Antibody replacements against the enniatin synthetase carrier domain

The target is the carrier domain of Fusarium oxysporum enniatin synthetase: SSGTDTETKLESIWITSLDLEPGSANMSATFFEMGGNSIIAIKMVNMARSNGIELKVSDIYQNPTLAGLKAIVIGTS

The starting antibody Fv has a heavy chain (HC) and a light chain (LC), each numbered sequentially: VH: QITLKESGPTLVKPTQTLTLTCTFSGFSLTTGGVEISWIRQPPGKALEWLALIDWNDKKYNNPSLKSRLTVTKDTSKNQVVLTMTNMDPVDTATYYCARGIRGFVFGYWGQGTLVTVSS VL: DIQMTQSPSSLSTSVGDRVTITCRASQGILDLLAWYQQKPGKAPKLLIYEADSLRSGVASRFSGSGSGTDFTFTISSLQPEDVATYFCQQYYSEPPTFGQGTKLEIK

All structures and binding changes here are computed predictions, unconfirmed by measurement.

The first mutant has F to Y at HC position 104; relative to the start, predicted binding deteriorates. Phenylalanine rests against target S38, I39 and I42, whereas tyrosine keeps only the isoleucines. The added hydroxyl may fit this helical surface poorly, and new LC contacts do not compensate. The start remains the working design.

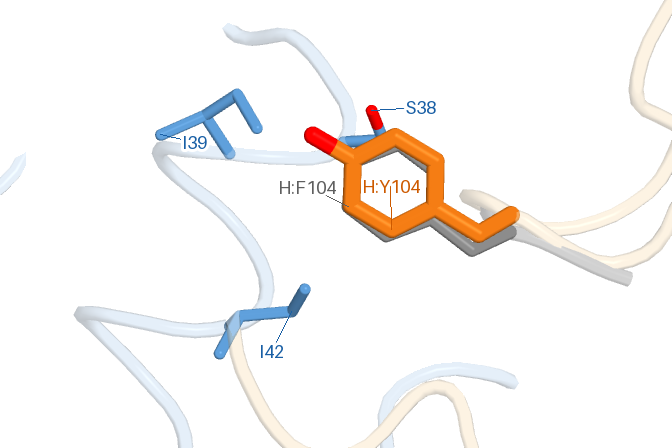
F to Y at HC position 104, with the old side chain gray, the new one orange and target S38, I39 and I42 blue. Each close-up shows one of several predicted models, with close polar atoms joined by dashes; the text follows the consensus of the predictions, so the two can differ.

Replacing F with L at HC position 104 and Y with N at LC position 91 enhances predicted affinity. Leucine covers target S38, I39 and I42 with less bulk, while LC position 91 only grazes target I42 either way. Elsewhere, LC L30 takes over from LC Y92 against target R49, and LC L32 reaches target V57. This mutant alone cannot separate the replacements, and both enter the working design.

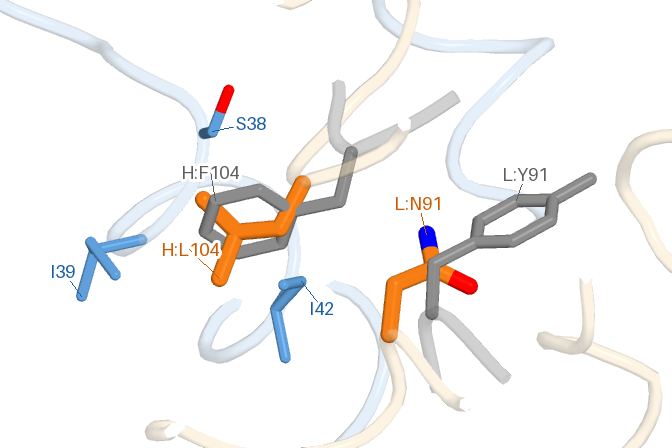
F to L at HC position 104 and Y to N at LC position 91, beside target S38, I39 and I42.

For Y to N at LC position 92, modelled binding is higher. Tyrosine leans on target N46 and hydrogen-bonds to it through its backbone. Asparagine bonds through its side chain, an amide pairing that plausibly suits this polar spot. HC R102 also gains contact with target Y61, and the replacement is kept.

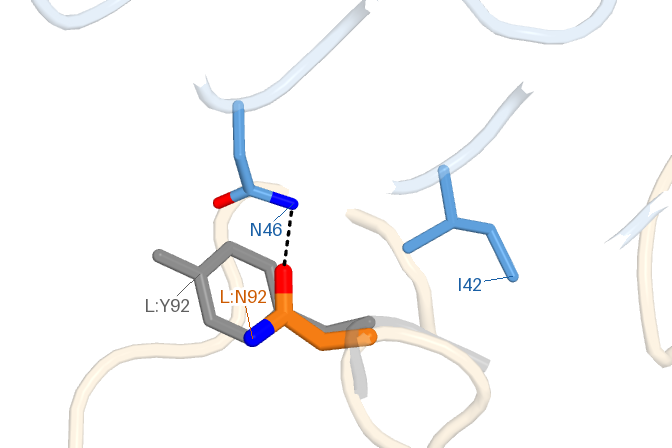
Y to N at LC position 92, near target I42 and N46.

Introduce N to Y at LC position 91 and you get no real shift in predicted binding. Both residues merely brush target I42. This reversal suggests that the earlier paired gain comes mainly from HC position 104. The working design keeps LC N91.

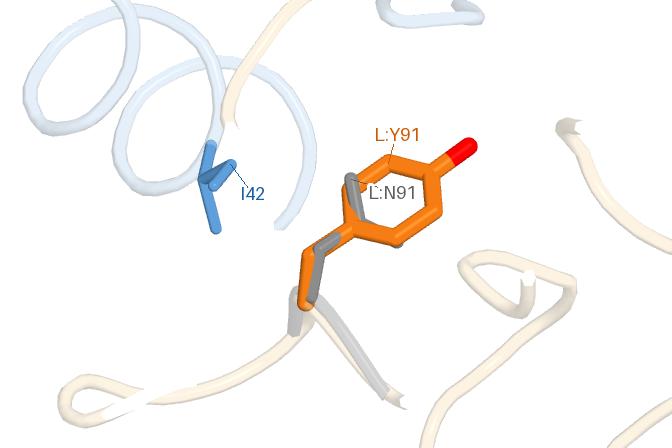
N to Y at LC position 91, beside target I42.

Next come L to V at LC position 32 and E to V at LC position 50; relative to the working design, computed binding deteriorates. LC V32 no longer reaches target V57, and LC V50 cannot make glutamate's hydrogen bonds to target V57 and S58. Either loss could be responsible, and neither replacement is kept.

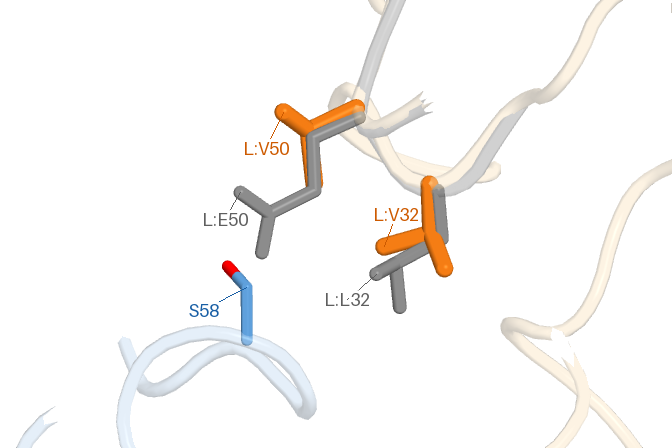
L to V at LC position 32 and E to V at LC position 50 near target S58, with the old binder laid onto the new pose.

The N to W replacement at LC position 92 reduces predicted affinity. Tryptophan lies against target N46 and R49 but gives up the hydrogen bond to N46. As with tyrosine, a large ring seems to serve less well here than a small amide, so LC N92 stays.

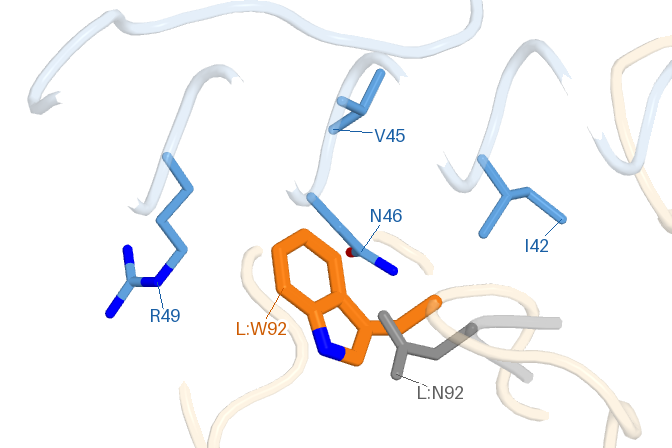
N to W at LC position 92, with target I42, V45, N46 and R49.

For L to G at HC position 104, expected binding is about steady. Leucine's packing against target S38, I39 and I42 dwindles to a faint touch on S38, so the contacts do not explain the result. Perhaps avoiding an aromatic ring matters more here than filling the space. The working design retains leucine.

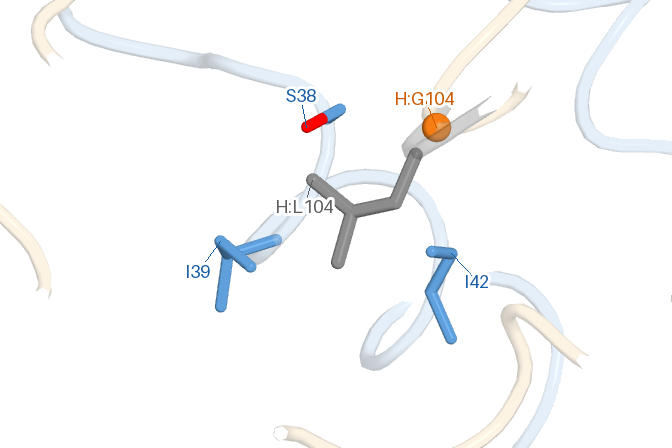
L to G at HC position 104, facing target S38, I39 and I42.

Introduce E to Q at LC position 50 and you get a predicted decline in binding. Glutamine still bonds to the side chain of target S58 but loses the bonds to the backbone of target V57 and S58. A carboxylate is probably the better acceptor for backbone NH groups, and glutamate stays.

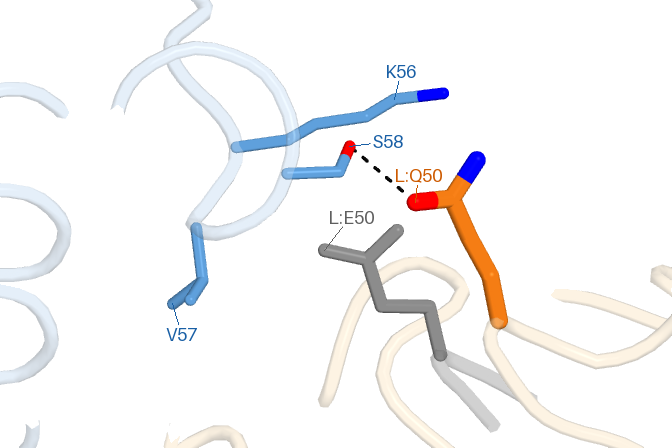
E to Q at LC position 50, with target K56, V57 and S58.

Now take Y to R at HC position 60 with G to P at HC position 103; modelled binding deteriorates sharply. Arginine keeps tyrosine's contact with target I39 but not its hydrogen bond to target N37. Proline presses against target S38, I42, V57 and Y61, and glycine's backbone bond to Y61 disappears. The blame cannot be divided, and both are dropped.

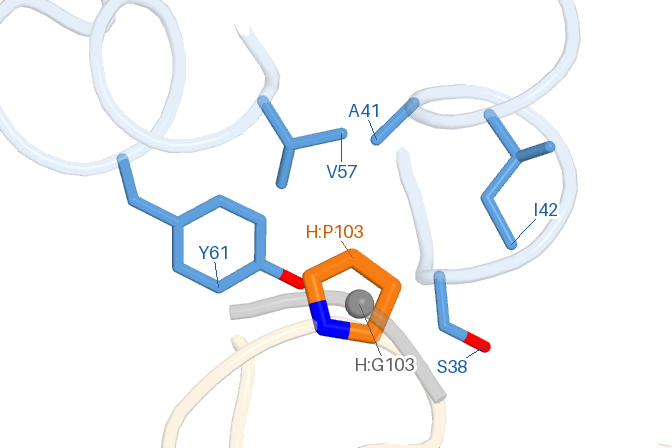
G to P at HC position 103, among target S38, A41, I42, V57 and Y61.

Replacing G with I at HC position 103 and N with S at LC position 91 greatly reduces predicted affinity. Isoleucine contacts target S38, A41, I42, V57 and Y61 but loses the backbone bond to Y61, and the salt bridge from LC D31 to target K56 breaks. Serine, like asparagine, hardly meets target I42, making crowding by isoleucine the likelier, though unproven, cause. Neither is kept.

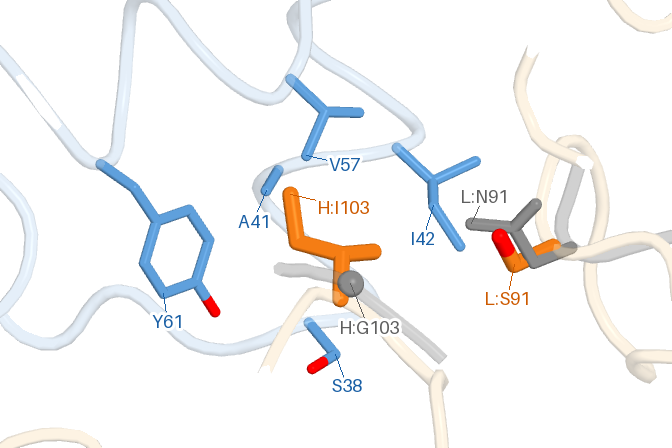
G to I at HC position 103 and N to S at LC position 91, with target S38, A41, I42, V57 and Y61.

For R to Q at HC position 102, computed binding is higher. Arginine touches only target Y61, while glutamine settles against V57, S58 and Y61. A shorter, uncharged side chain may sit more comfortably along this uncharged stretch of helix. HC Q102 joins the working design.

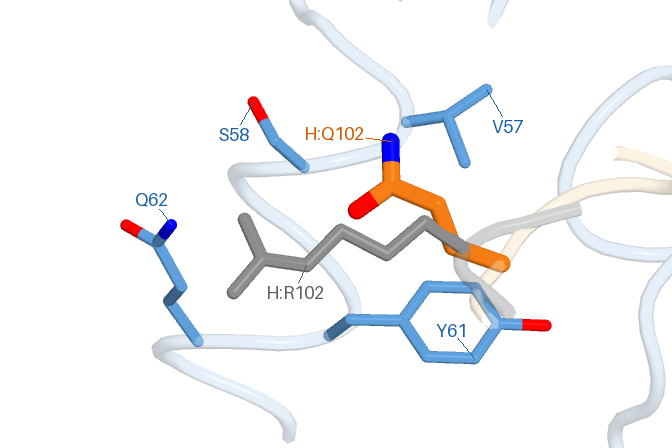
R to Q at HC position 102, beside target V57, S58, Y61 and Q62.

Introduce E to L at LC position 50 and you get a steep decline in predicted binding. Glutamate lies against target K56 and S58 and hydrogen-bonds to V57 and S58, whereas leucine only skims S58. A hydrocarbon side chain presumably leaves these polar groups without a partner. The working design is unchanged.

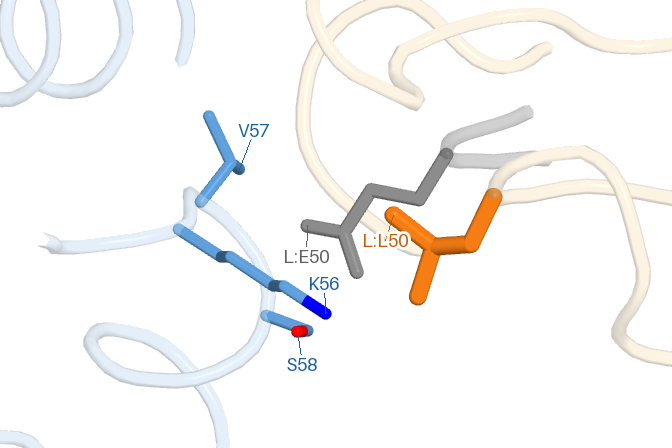
E to L at LC position 50, near target K56, V57 and S58.

With W to F at HC position 55, modelled binding persists essentially unchanged. Either ring rests against target F32, so the smaller aromatic appears sufficient for this contact. Tryptophan stays in the working design.

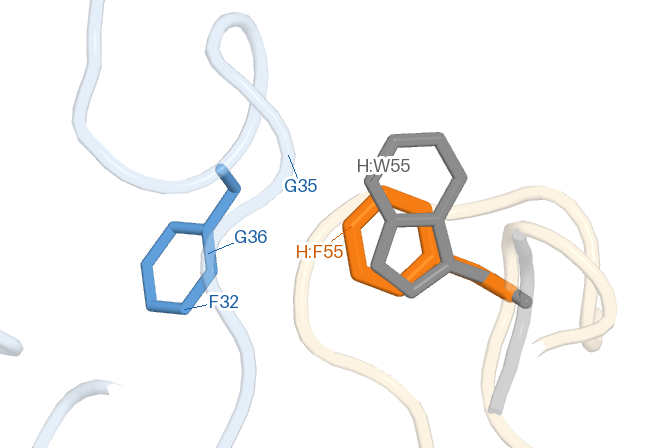
W to F at HC position 55, with target F32, G35 and G36.

Replacing G with E at HC position 103 and N with D at LC position 92 strongly reduces expected affinity. Glutamate touches target S38 and V57 but forfeits glycine's backbone bonds, which in this working design reach target S38 and Y61. Aspartate trades the hydrogen bond to target N46 for a salt bridge with target R49. That charge pair does not rescue the combination, and both are discarded.

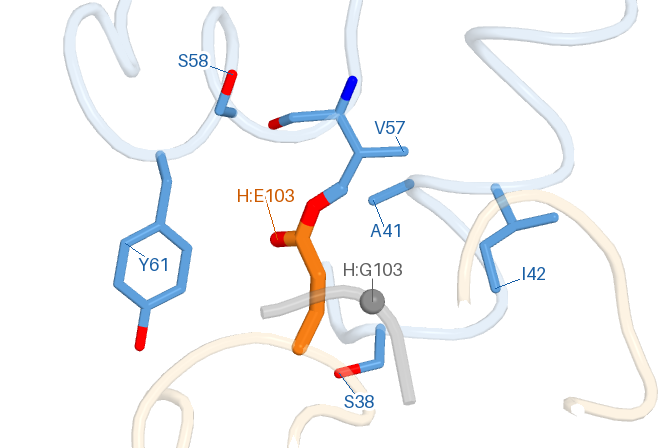
G to E at HC position 103, among target S38, I42, V57 and Y61.

For G to M at HC position 103, predicted binding is far lower. Methionine packs against target S38, I42 and V57, but the backbone bonds to target S38 and Y61 vanish. This mutant isolates the position, and suggests that even a flexible side chain keeps the loop backbone from seating closely. Glycine is retained.

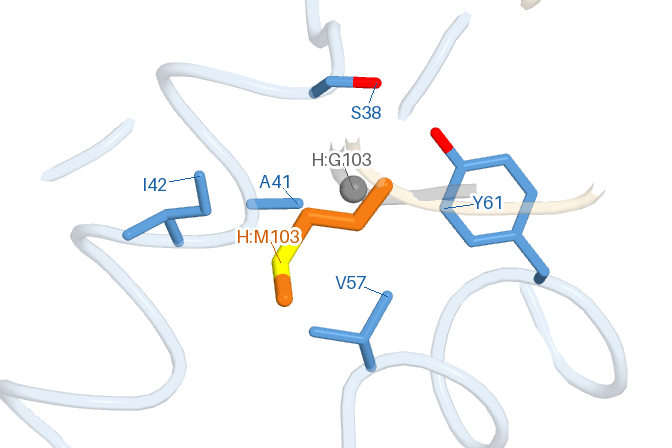
G to M at HC position 103, with target S38, A41, I42, V57 and Y61.

Introduce Q to F at HC position 102 and you get a decline in computed binding. The ring keeps target S58 and Y61 but exchanges V57 for Q62, and neighbouring HC G103 loses its bond to target S38. Its bulk may displace the loop. Glutamine stays.

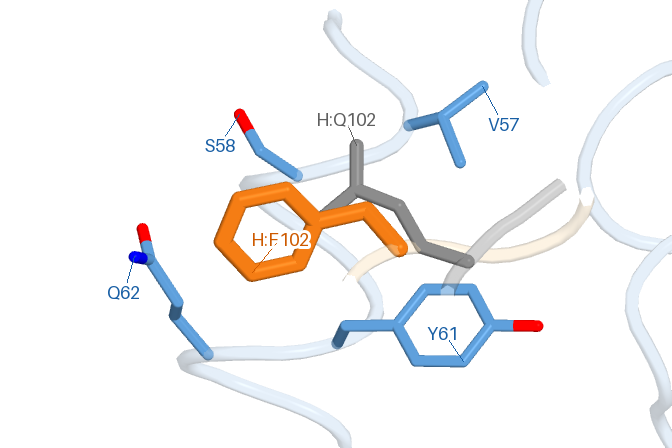
Q to F at HC position 102, beside target V57, S58, Y61 and Q62.

With D to T at HC position 54, predicted binding remains about the same. A hydrogen bond to target N37 gives way to simple packing, and HC K58 loses its bond to the backbone of target G35. These bonds appear replaceable, though aspartate is kept.

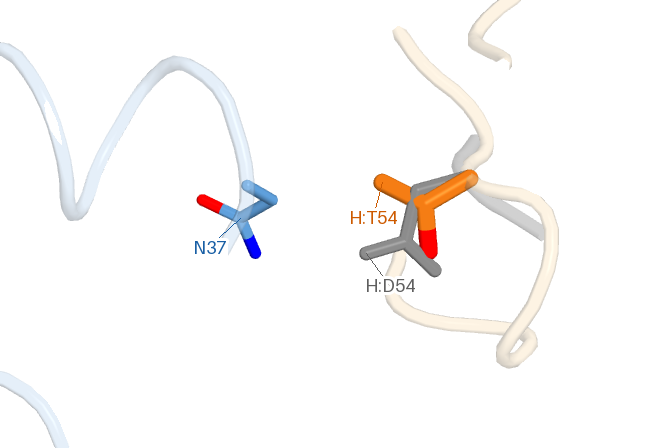
D to T at HC position 54, next to target N37.

The best design overall carries HC Q102, HC L104, LC N91 and LC N92, and is predicted to bind far better than the start: VH: QITLKESGPTLVKPTQTLTLTCTFSGFSLTTGGVEISWIRQPPGKALEWLALIDWNDKKYNNPSLKSRLTVTKDTSKNQVVLTMTNMDPVDTATYYCARGIQGLVFGYWGQGTLVTVSS VL: DIQMTQSPSSLSTSVGDRVTITCRASQGILDLLAWYQQKPGKAPKLLIYEADSLRSGVASRFSGSGSGTDFTFTISSLQPEDVATYFCQQNNSEPPTFGQGTKLEIK

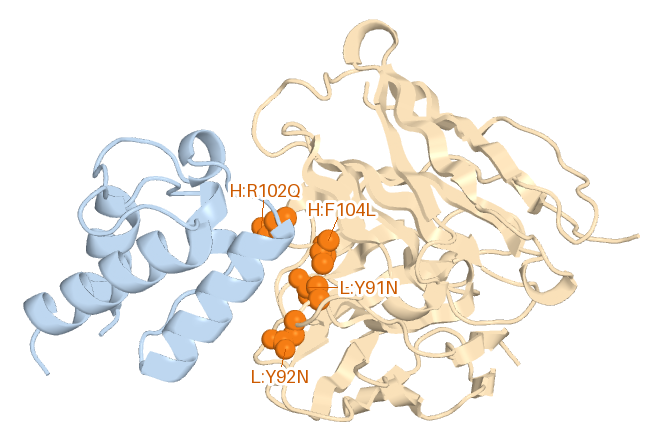
The whole final complex, with the target pale blue, the binder pale orange and side chains that differ from the start as orange spheres.

Against this target, the predictions favor close backbone approach and well-placed hydrogen bonds over added bulk. The clearest preferences are glycine at HC position 103, whose backbone bonds to target S38 and Y61, and glutamate at LC position 50, which engages target V57 and S58. Neutral amides are favored at HC position 102, against target V57, S58 and Y61, and at LC position 92, opposite target N46. HC position 104 does well with leucine or even glycine, while LC position 91 and HC positions 54 and 55 tolerate the single replacements tried.

The predictions argue against aromatic rings at HC positions 102 and 104 and LC position 92, against removing the carboxylate at LC position 50, and especially against larger residues at HC position 103, where extra packing consistently accompanies much weaker modelled binding.